# Varying a minibinder against an ABM domain-containing protein

Target, an ABM domain-containing protein: MYIVLYNIIIKPNQEDNFIEAWKGLTTLIYKYEGSLGSRLHKKDPLNFFAYAQWPDKNTFDTTGANLPEEANHFRDTMKASCEKFEVLDKFEMIEDLLKQEQSE

Starting minibinder: MSEVERFLRYGAVGEMQFLFSNENLKRIREFFRGKDYEDSRENLEKIKRELFALLEELGVSEQEKEVARGFFERALRILQ

Folding the sequences together gives this model.
């Protein structure tokens, strides 16, 4: 299982727009590109971190060009709401001791 | 394939999906996959200049350019 960490700095008063775009893109990436999902974390009013899971490195490496045109709307919102969007790091998960709860 | 080549041909493009349009992603993916890679600063700087010429042609945002700049910073660290 392959992990990608993001740091996002948003522009003032853009939190709702940012969260909408992040949720929209994450849902499409999950549906169309084979992601295992993501978590968004708020550290400060304008400073966010996201954790994303992928089946493997190759699935992540080949992603991005197969989303429907709806994705471009969310990408435009992301660009308008964010000051900085950065991939902090990528690495392999080797052990998982989180409590697992299945979703329906 | 070298670690630098693998990162730029495959890993960098996956990082672009939140900001770059579908059309631009395809153009940039083809750009990176069509390059001849050598493990040298000179080759990486050449590829960087060529990418930024493409990014100017595509009219991408400053946030998108910053993402691309980060690719080459990391590629240079890998090279070392």
């Amino acid at each position: 299982m392959y992990i990608v960490l993001y740091n996002i700095i948003i522009k003032p008063n853009q939190e709702d727009n940012f969260i909408e775009a992040w949720k929209g893109l994450t849902t499409l990436i999950y549906k169309y590109e084979g992601s295992l999902g993501s978590r968004l974390h708020k550290k400060d009013p304008l400073n966010f971190f996201a954790y994303a899971q992928w089946p493997d490195k190759n699935t992540f490496d080949t992603t991005g060009a197969n989303l429907p045109e709806e994705a471009n709307h969310f990408r435009d919102t992301m660009k308008a709401s964010c000051e900085k969007f950065e991939v902090l790091d990528k690495f392999e998960m080797i052990e998982d001791l989180l409590k697992q709860e299945q979703s329906e | 394939m070298s670690e630098v080549e693998r990162f730029l041909r495959y890993g960098a493009v996956g990082e672009m999906q939140f900001l770059f349009s579908n059309e631009n992603l395809k153009r940039i993916r083809e750009f990176f996959r069509g390059k001849d890679y050598e493990d040298s600063r000179e080759n990486l700087e050449k590829i960087k200049r060529e990418l930024f010429a493409l990014l100017e042609e595509l009219g991408v945002s400053e946030q998108e350019k910053e993402v691309a700049r980060g690719f080459f910073e990391r590629a240079l660290r890998i090279l070392q």

All structures and binding effects described here were computed, and only experiments could confirm them.

## Step 1: G11Y and E64F

Binder Gly11, which grazed target Phe60, Asp61 and Lys90, became tyrosine. Binder Glu64, which lay against target Lys79 in a salt bridge, became phenylalanine. Predicted binding was greatly reduced, and the starting sequence remained the working design. The variant could not be placed reliably on the target. A ring may have been too large for the glycine's space, and phenylalanine could not pair with a charge.

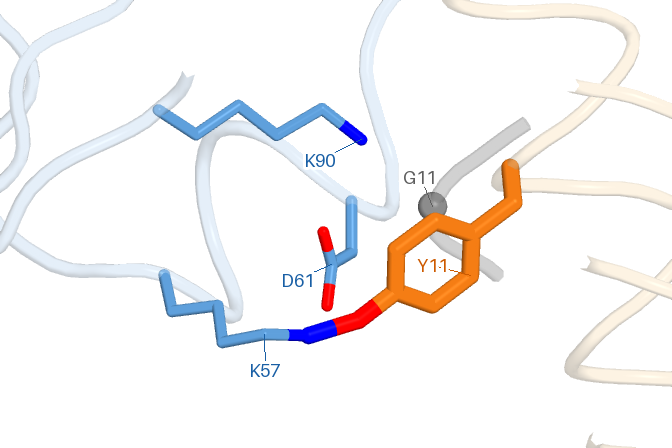
G11Y near target Lys57, Asp61 and Lys90, with the old residue gray, the new one orange and the target's residues blue. These views use one predicted model apiece and draw its polar contacts as dashes; the discussion ignores those that don't recur across predictions.

## Step 2: N22Y and E64L

Tyrosine replaced binder Asn22, which hydrogen-bonded to the target's Arg75 and Leu67 backbone, while leucine replaced Glu64, the partner of target Lys79. Predicted affinity was far lower, so neither was kept. No dependable binding geometry emerged, plausibly because polar interactions were disturbed at separate sites at once.

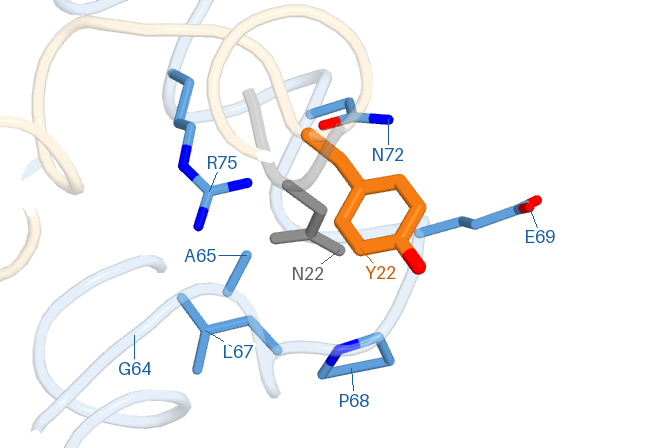
N22Y beside target Ala65, Leu67, Asn72 and Arg75.

## Step 3: Y10S and N22D

Binder Tyr10, resting on target Asp61, became serine, and binder Asn22, bonded to target Leu67 and Arg75, became aspartate. Predicted binding was essentially unchanged, and the working design stood. Ser10 still touched target Asp61. Asp22 lay against target Ala65, hydrogen-bonded to the target backbone at Asn66 and Leu67, and formed a salt bridge with target Arg75. Aspartate's resemblance to asparagine probably let it fill the same role.

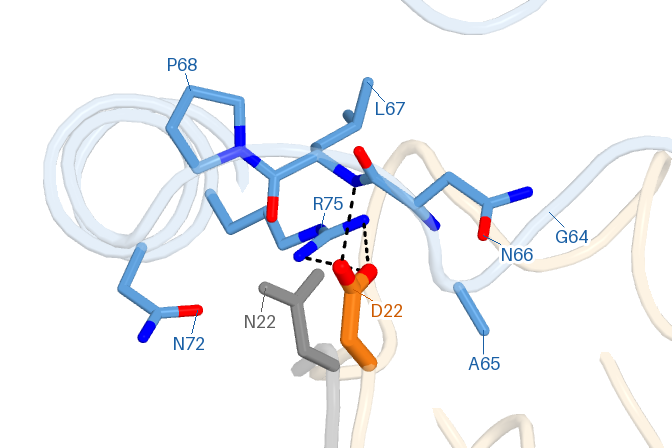
N22D with target Ala65, Asn66, Leu67 and Arg75.

## Step 4: G14A and V67Q

Alanine replaced binder Gly14, which lightly touched target Phe60, Asp61 and Thr63. Glutamine replaced binder Val67, at the edge of target Phe85. The pair was predicted to improve binding and entered the working design.

Ala14 now packed against target Phe60 and Asp61, whereas Gln67 remained in marginal contact. The added methyl group may have filled a small gap and steadied the first helix, although the mutations were not tested separately.

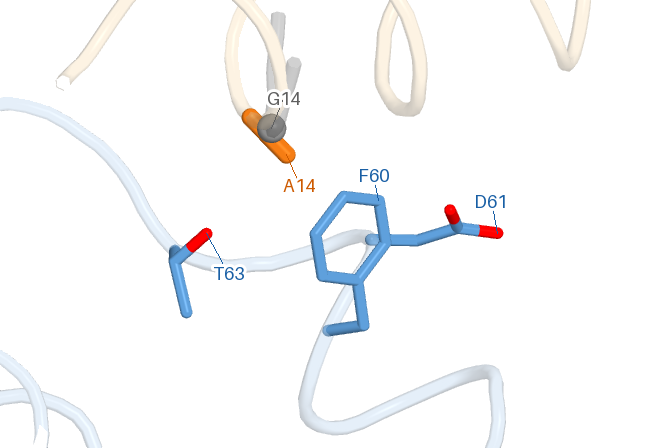
G14A facing target Phe60, Asp61 and Thr63.

## Step 5: R6H and Q63I

Binder Arg6, just reaching target Lys57, became histidine. Binder Gln63, which hydrogen-bonded to the target backbone at Lys79 and Cys82, became isoleucine. Predicted affinity was higher, and both mutations were carried forward.

His6 hydrogen-bonded to target Asp61, and Ile63 settled against target Lys79, Cys82 and Lys84. Lysine has a long hydrocarbon stem, so a charged patch can still suit a nonpolar partner. That packing, the new hydrogen bond, or removing a positive charge near target Lys57 could have helped.

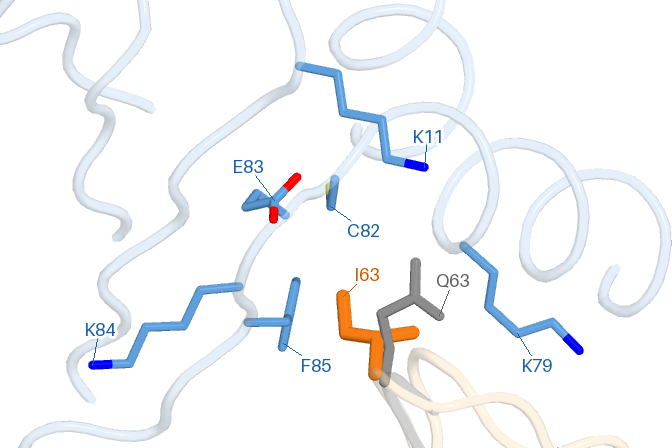
Q63I among target Lys79, Cys82, Lys84 and Phe85.

## Step 6: E15V and I63Q

Valine replaced binder Glu15, which contacted target Phe60 and Val87 and formed a salt bridge with target Lys90. Binder Ile63, against target Lys79, Cys82 and Lys84, reverted to glutamine. The changes were predicted to impair binding severely and were dropped. The complex was too uncertain to interpret. Since Gln63 had earlier been compatible with a defined interface, losing Glu15 seemed the likelier main cause.

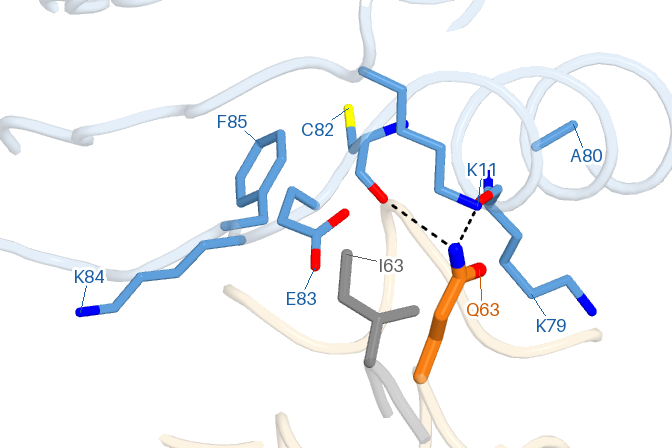
I63Q near target Lys79, Cys82 and Lys84.

## Step 7: L19Y and Q67F

Binder Leu19, a loop residue against target Met78, Lys79 and Phe85, became tyrosine. Binder Gln67, skimming target Phe85, became phenylalanine. Predicted binding was sharply reduced, and the working design was retained.

Tyr19 kept leucine's partners and Phe67 packed against target Phe85, but binder Ile63 lost its contact with target Lys84. The larger rings may have crowded this patch, though the contacts hardly explained so large a drop.

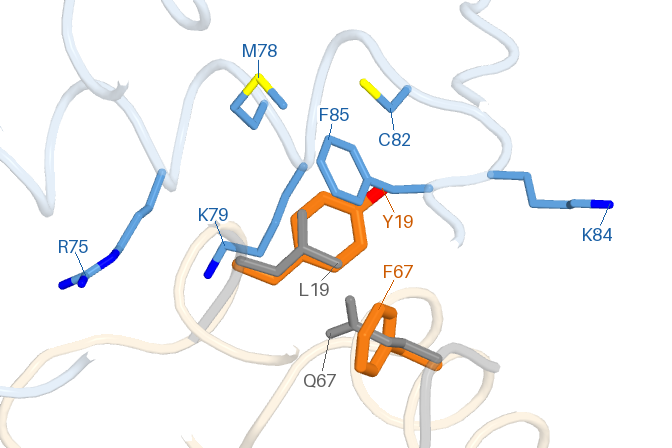
L19Y and Q67F around target Met78, Lys79, Lys84 and Phe85.

## Step 8: L25R and L44V

Arginine replaced binder Leu25, which rested on target Gly64, and valine replaced binder Leu44, which had no persistent target contact. Predicted binding was improved, and the working design took both mutations.

Arg25 hydrogen-bonded to the target's Thr63 side chain and its backbone at Thr63 and Gly64, while Val44 stayed out of the interface. Arginine's reach and hydrogen-bond donors suit an exposed loop. These bonds probably outweighed its nearness to the like-charged target Arg75 and the loss of packing between binder Leu19 and target Lys79.

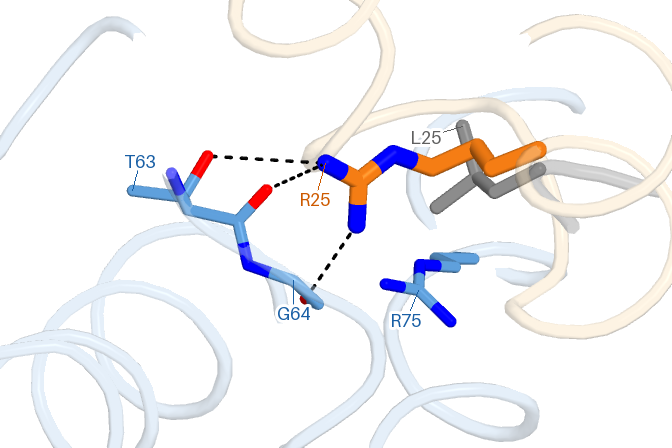
L25R with target Thr63, Gly64 and Arg75.

## Step 9: Q17L and F18I

Binder Gln17, which touched target Ile29 and made a backbone hydrogen bond to target Arg75, became leucine. Binder Phe18, nestled among target Tyr6, Trp22, Leu25, Ile29 and Phe85, became isoleucine. Predicted affinity was much lower, and the pair was discarded.

Leu17 made no lasting contact, and Ile18 reached only target Tyr6 and Phe85. Gains elsewhere, including a hydrogen bond from binder Gln67 to the target Phe85 backbone, apparently could not offset a poorly filled hydrophobic pocket.

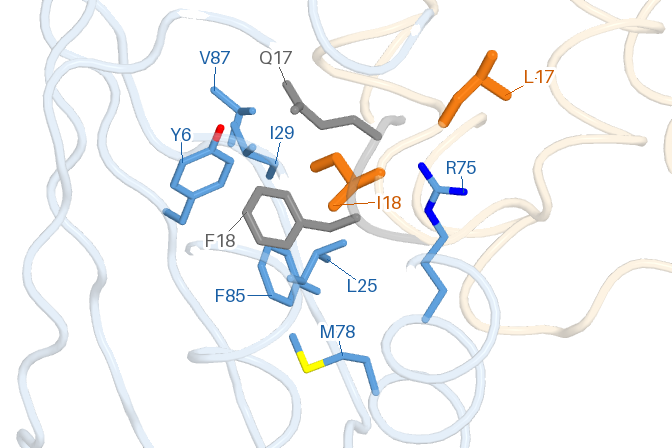
F18I and Q17L near target Tyr6, Leu25, Ile29, Arg75 and Phe85.

## Step 10: H6Y and R25L

Binder His6, hydrogen-bonded to target Asp61, became tyrosine, and binder Arg25, bonded to target Thr63 and Gly64, returned to leucine. Predicted binding was reduced, so neither change stayed.

The new tyrosine bonded to and packed against target Asp61, which binder Tyr10 ceased to pack against. The leucine merely brushed target Arg75. Losing the hydrogen bonds to the target loop was a likely cost, consistent with step 8.

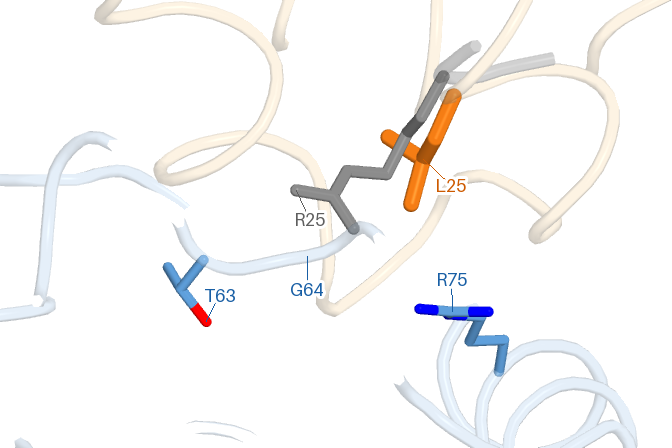
R25L beside target Thr63, Gly64 and Arg75.

## Step 11: H6W and F18L

Tryptophan replaced binder His6, the partner of target Asp61, and leucine replaced binder Phe18 in the hydrophobic pocket. Predicted affinity was about the same, leaving the working design as it was.

Trp6 preserved the hydrogen bond. Leu18 lost target Ile29 but held target Tyr6, Trp22, Leu25 and Phe85, and binder Ile63 gained contact with that same phenylalanine. Leucine branches farther from the backbone than isoleucine, which may have let it reach more of the pocket.

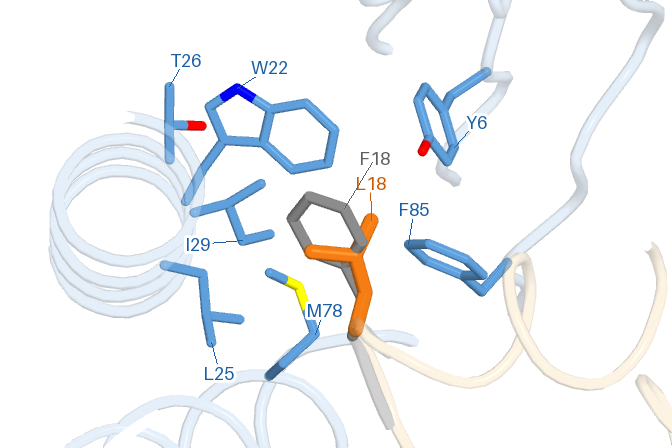
F18L among target Tyr6, Trp22, Leu25, Ile29 and Phe85.

## Step 12: E64P and Q67E

Binder Glu64, paired with target Lys79, became proline, and binder Gln67, on the fringe of target Phe85, became glutamate. This combination was predicted to impair binding greatly and was set aside. Its placement on the target was uncertain. Proline cannot form the salt bridge and lacks a backbone hydrogen-bond donor, so it may also have distorted the fourth helix.

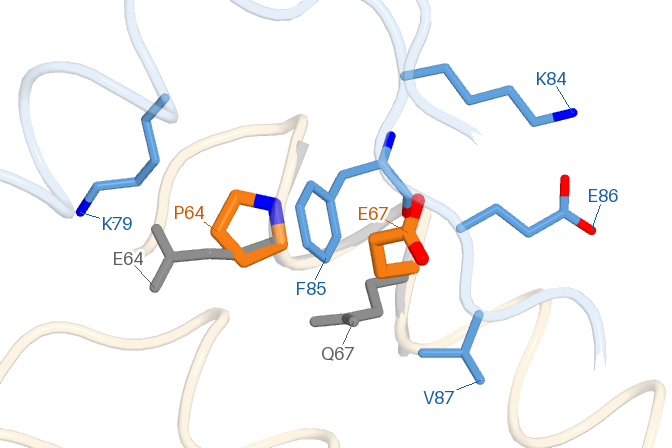
Q67E and E64P overlaid on the earlier design's pose, near target Lys79, Lys84, Phe85 and Glu86.

## Step 13: F7E and E64Y

Glutamate replaced binder Phe7, which scarcely met target Lys90, and tyrosine replaced binder Glu64 opposite target Lys79. Predicted binding was again heavily reduced, and both were rejected. No trustworthy arrangement was obtained. Loss of the salt bridge was one possible cause; another was that Phe7 had supported the binder's own fold.

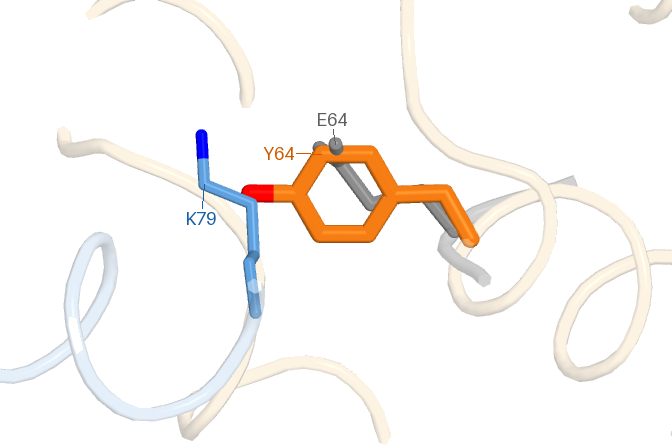
E64Y next to target Lys79.

## Step 14: A14I and Q67V

Binder Ala14, against target Phe60 and Asp61, grew to isoleucine, while binder Gln67, grazing target Phe85, reverted to valine. With predicted affinity far lower, the variant was not adopted.

Both positions kept their partners, but binder His6 lost its bond to target Asp61, binder Glu15 its packing on target Phe60, and binder Arg25 its bond to the target Thr63 backbone. Isoleucine probably wedged the surfaces apart where alanine had fitted.

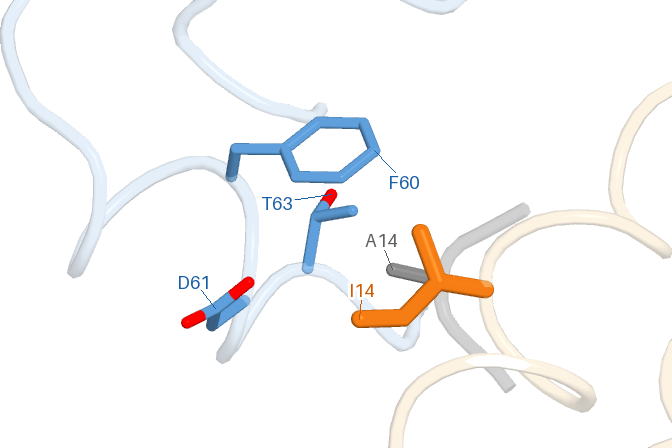
A14I facing target Phe60, Asp61 and Thr63.

## Step 15: E15D and E64D

Binder Glu15, against target Phe60, Val87 and Lys90, and binder Glu64, against target Lys79, were each shortened to aspartate. Predicted binding was strongly reduced, so the glutamates stayed.

Both salt bridges survived, yet Asp15 packed only against target Val87, and Asp64 no longer lay along target Lys79. Charge alone thus seemed insufficient: glutamate's extra methylene group probably supplied useful packing at one or both sites.

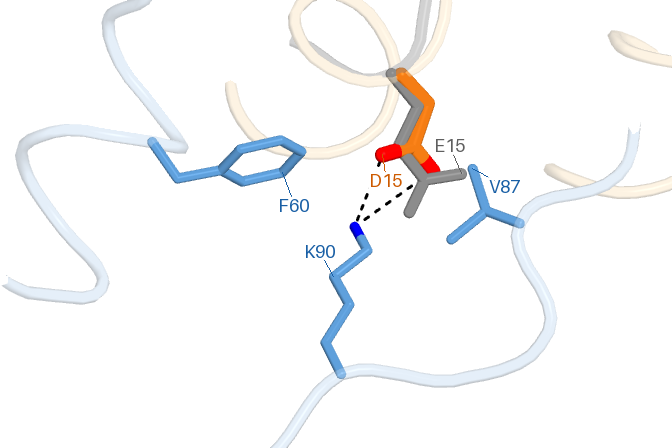
E15D with target Phe60, Val87 and Lys90.

## Step 16: E15K and E64D

Binder Glu15, salt-bridged to target Lys90, became lysine, and binder Glu64, salt-bridged to target Lys79, again became aspartate. Much lower affinity was predicted, and the pair was dropped. Unlike in step 15, no well-defined complex emerged, suggesting that the new lysine was repelled by target Lys90.

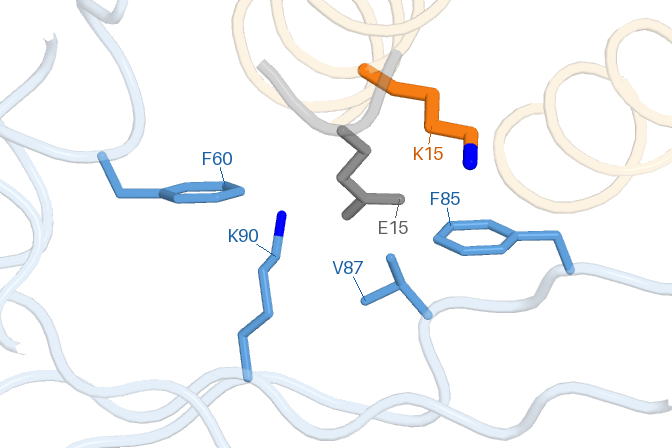
E15K near target Phe60, Phe85, Val87 and Lys90.

## Step 17: Q17M and L51A

Methionine replaced binder Gln17, which engaged target Ile29 and Arg75. Alanine replaced binder Leu51, a third-helix residue outside the interface. These mutations were predicted to impair binding severely and were not kept.

Met17 found no stable partner, and binder Phe18 lost contact with target Tyr6. As in step 9, a nonpolar residue failed to reproduce glutamine's contacts, although trimming Leu51 might also have loosened the binder's core.

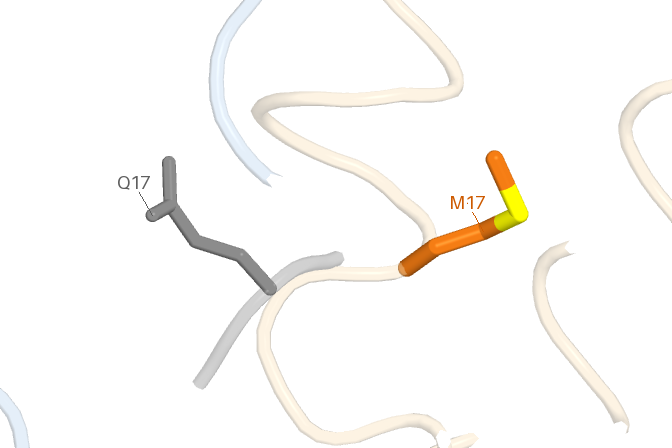
Q17M with the old binder overlaid on the new pose and no target residue near enough to draw.

## What the target wants from a binder

The best design was the working design from step 8, carrying R6H, G14A, L25R, L44V, Q63I and V67Q. Its predicted affinity was far higher than that of the start, and its interface was modelled with confidence.

Final sequence: MSEVEHFLRYGAVAEMQFLFSNENRKRIREFFRGKDYEDSRENVEKIKRELFALLEELGVSEIEKEQARGFFERALRILQ

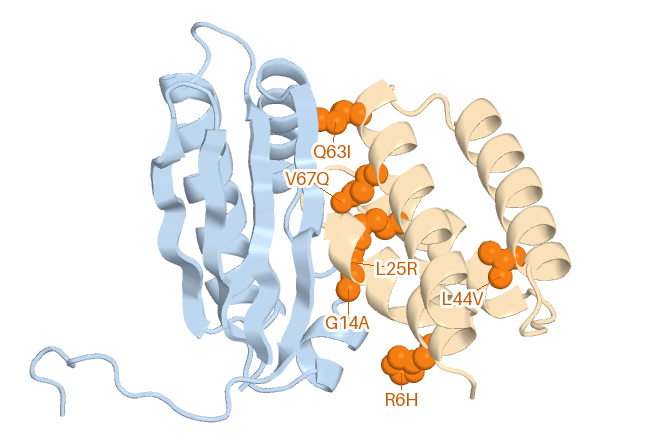
The final complex, with the target pale blue, the binder pale orange and side chains that differ from the start as orange spheres.

Because mutations came in pairs, preferences at single positions remained inferences. The predictions favored a hydrophobic binder loop, with phenylalanine or perhaps leucine at position 18 filling the pocket around target Trp22, and Leu19 covering target Met78 and Phe85. They also favored a small alanine at binder position 14 against target Phe60, and isoleucine at 63 against target Lys79, Cys82 and Lys84.

Around this packing, the predictions favored polar groups of suitable reach. Binder Glu15 and Glu64 paired with target Lys90 and Lys79, respectively. Binder position 6 offered a hydrogen bond to target Asp61, and binder Gln17 engaged target Ile29 and Arg75. Asparagine or aspartate at binder position 22, together with Arg25, bonded to the target loop from Thr63 to Leu67.

Predicted binding was lower in variants that shortened or removed either glutamate, put bulky residues at binder positions 11, 14, 19 or 22, made position 17 nonpolar, or placed isoleucine at 18, making these the changes to avoid.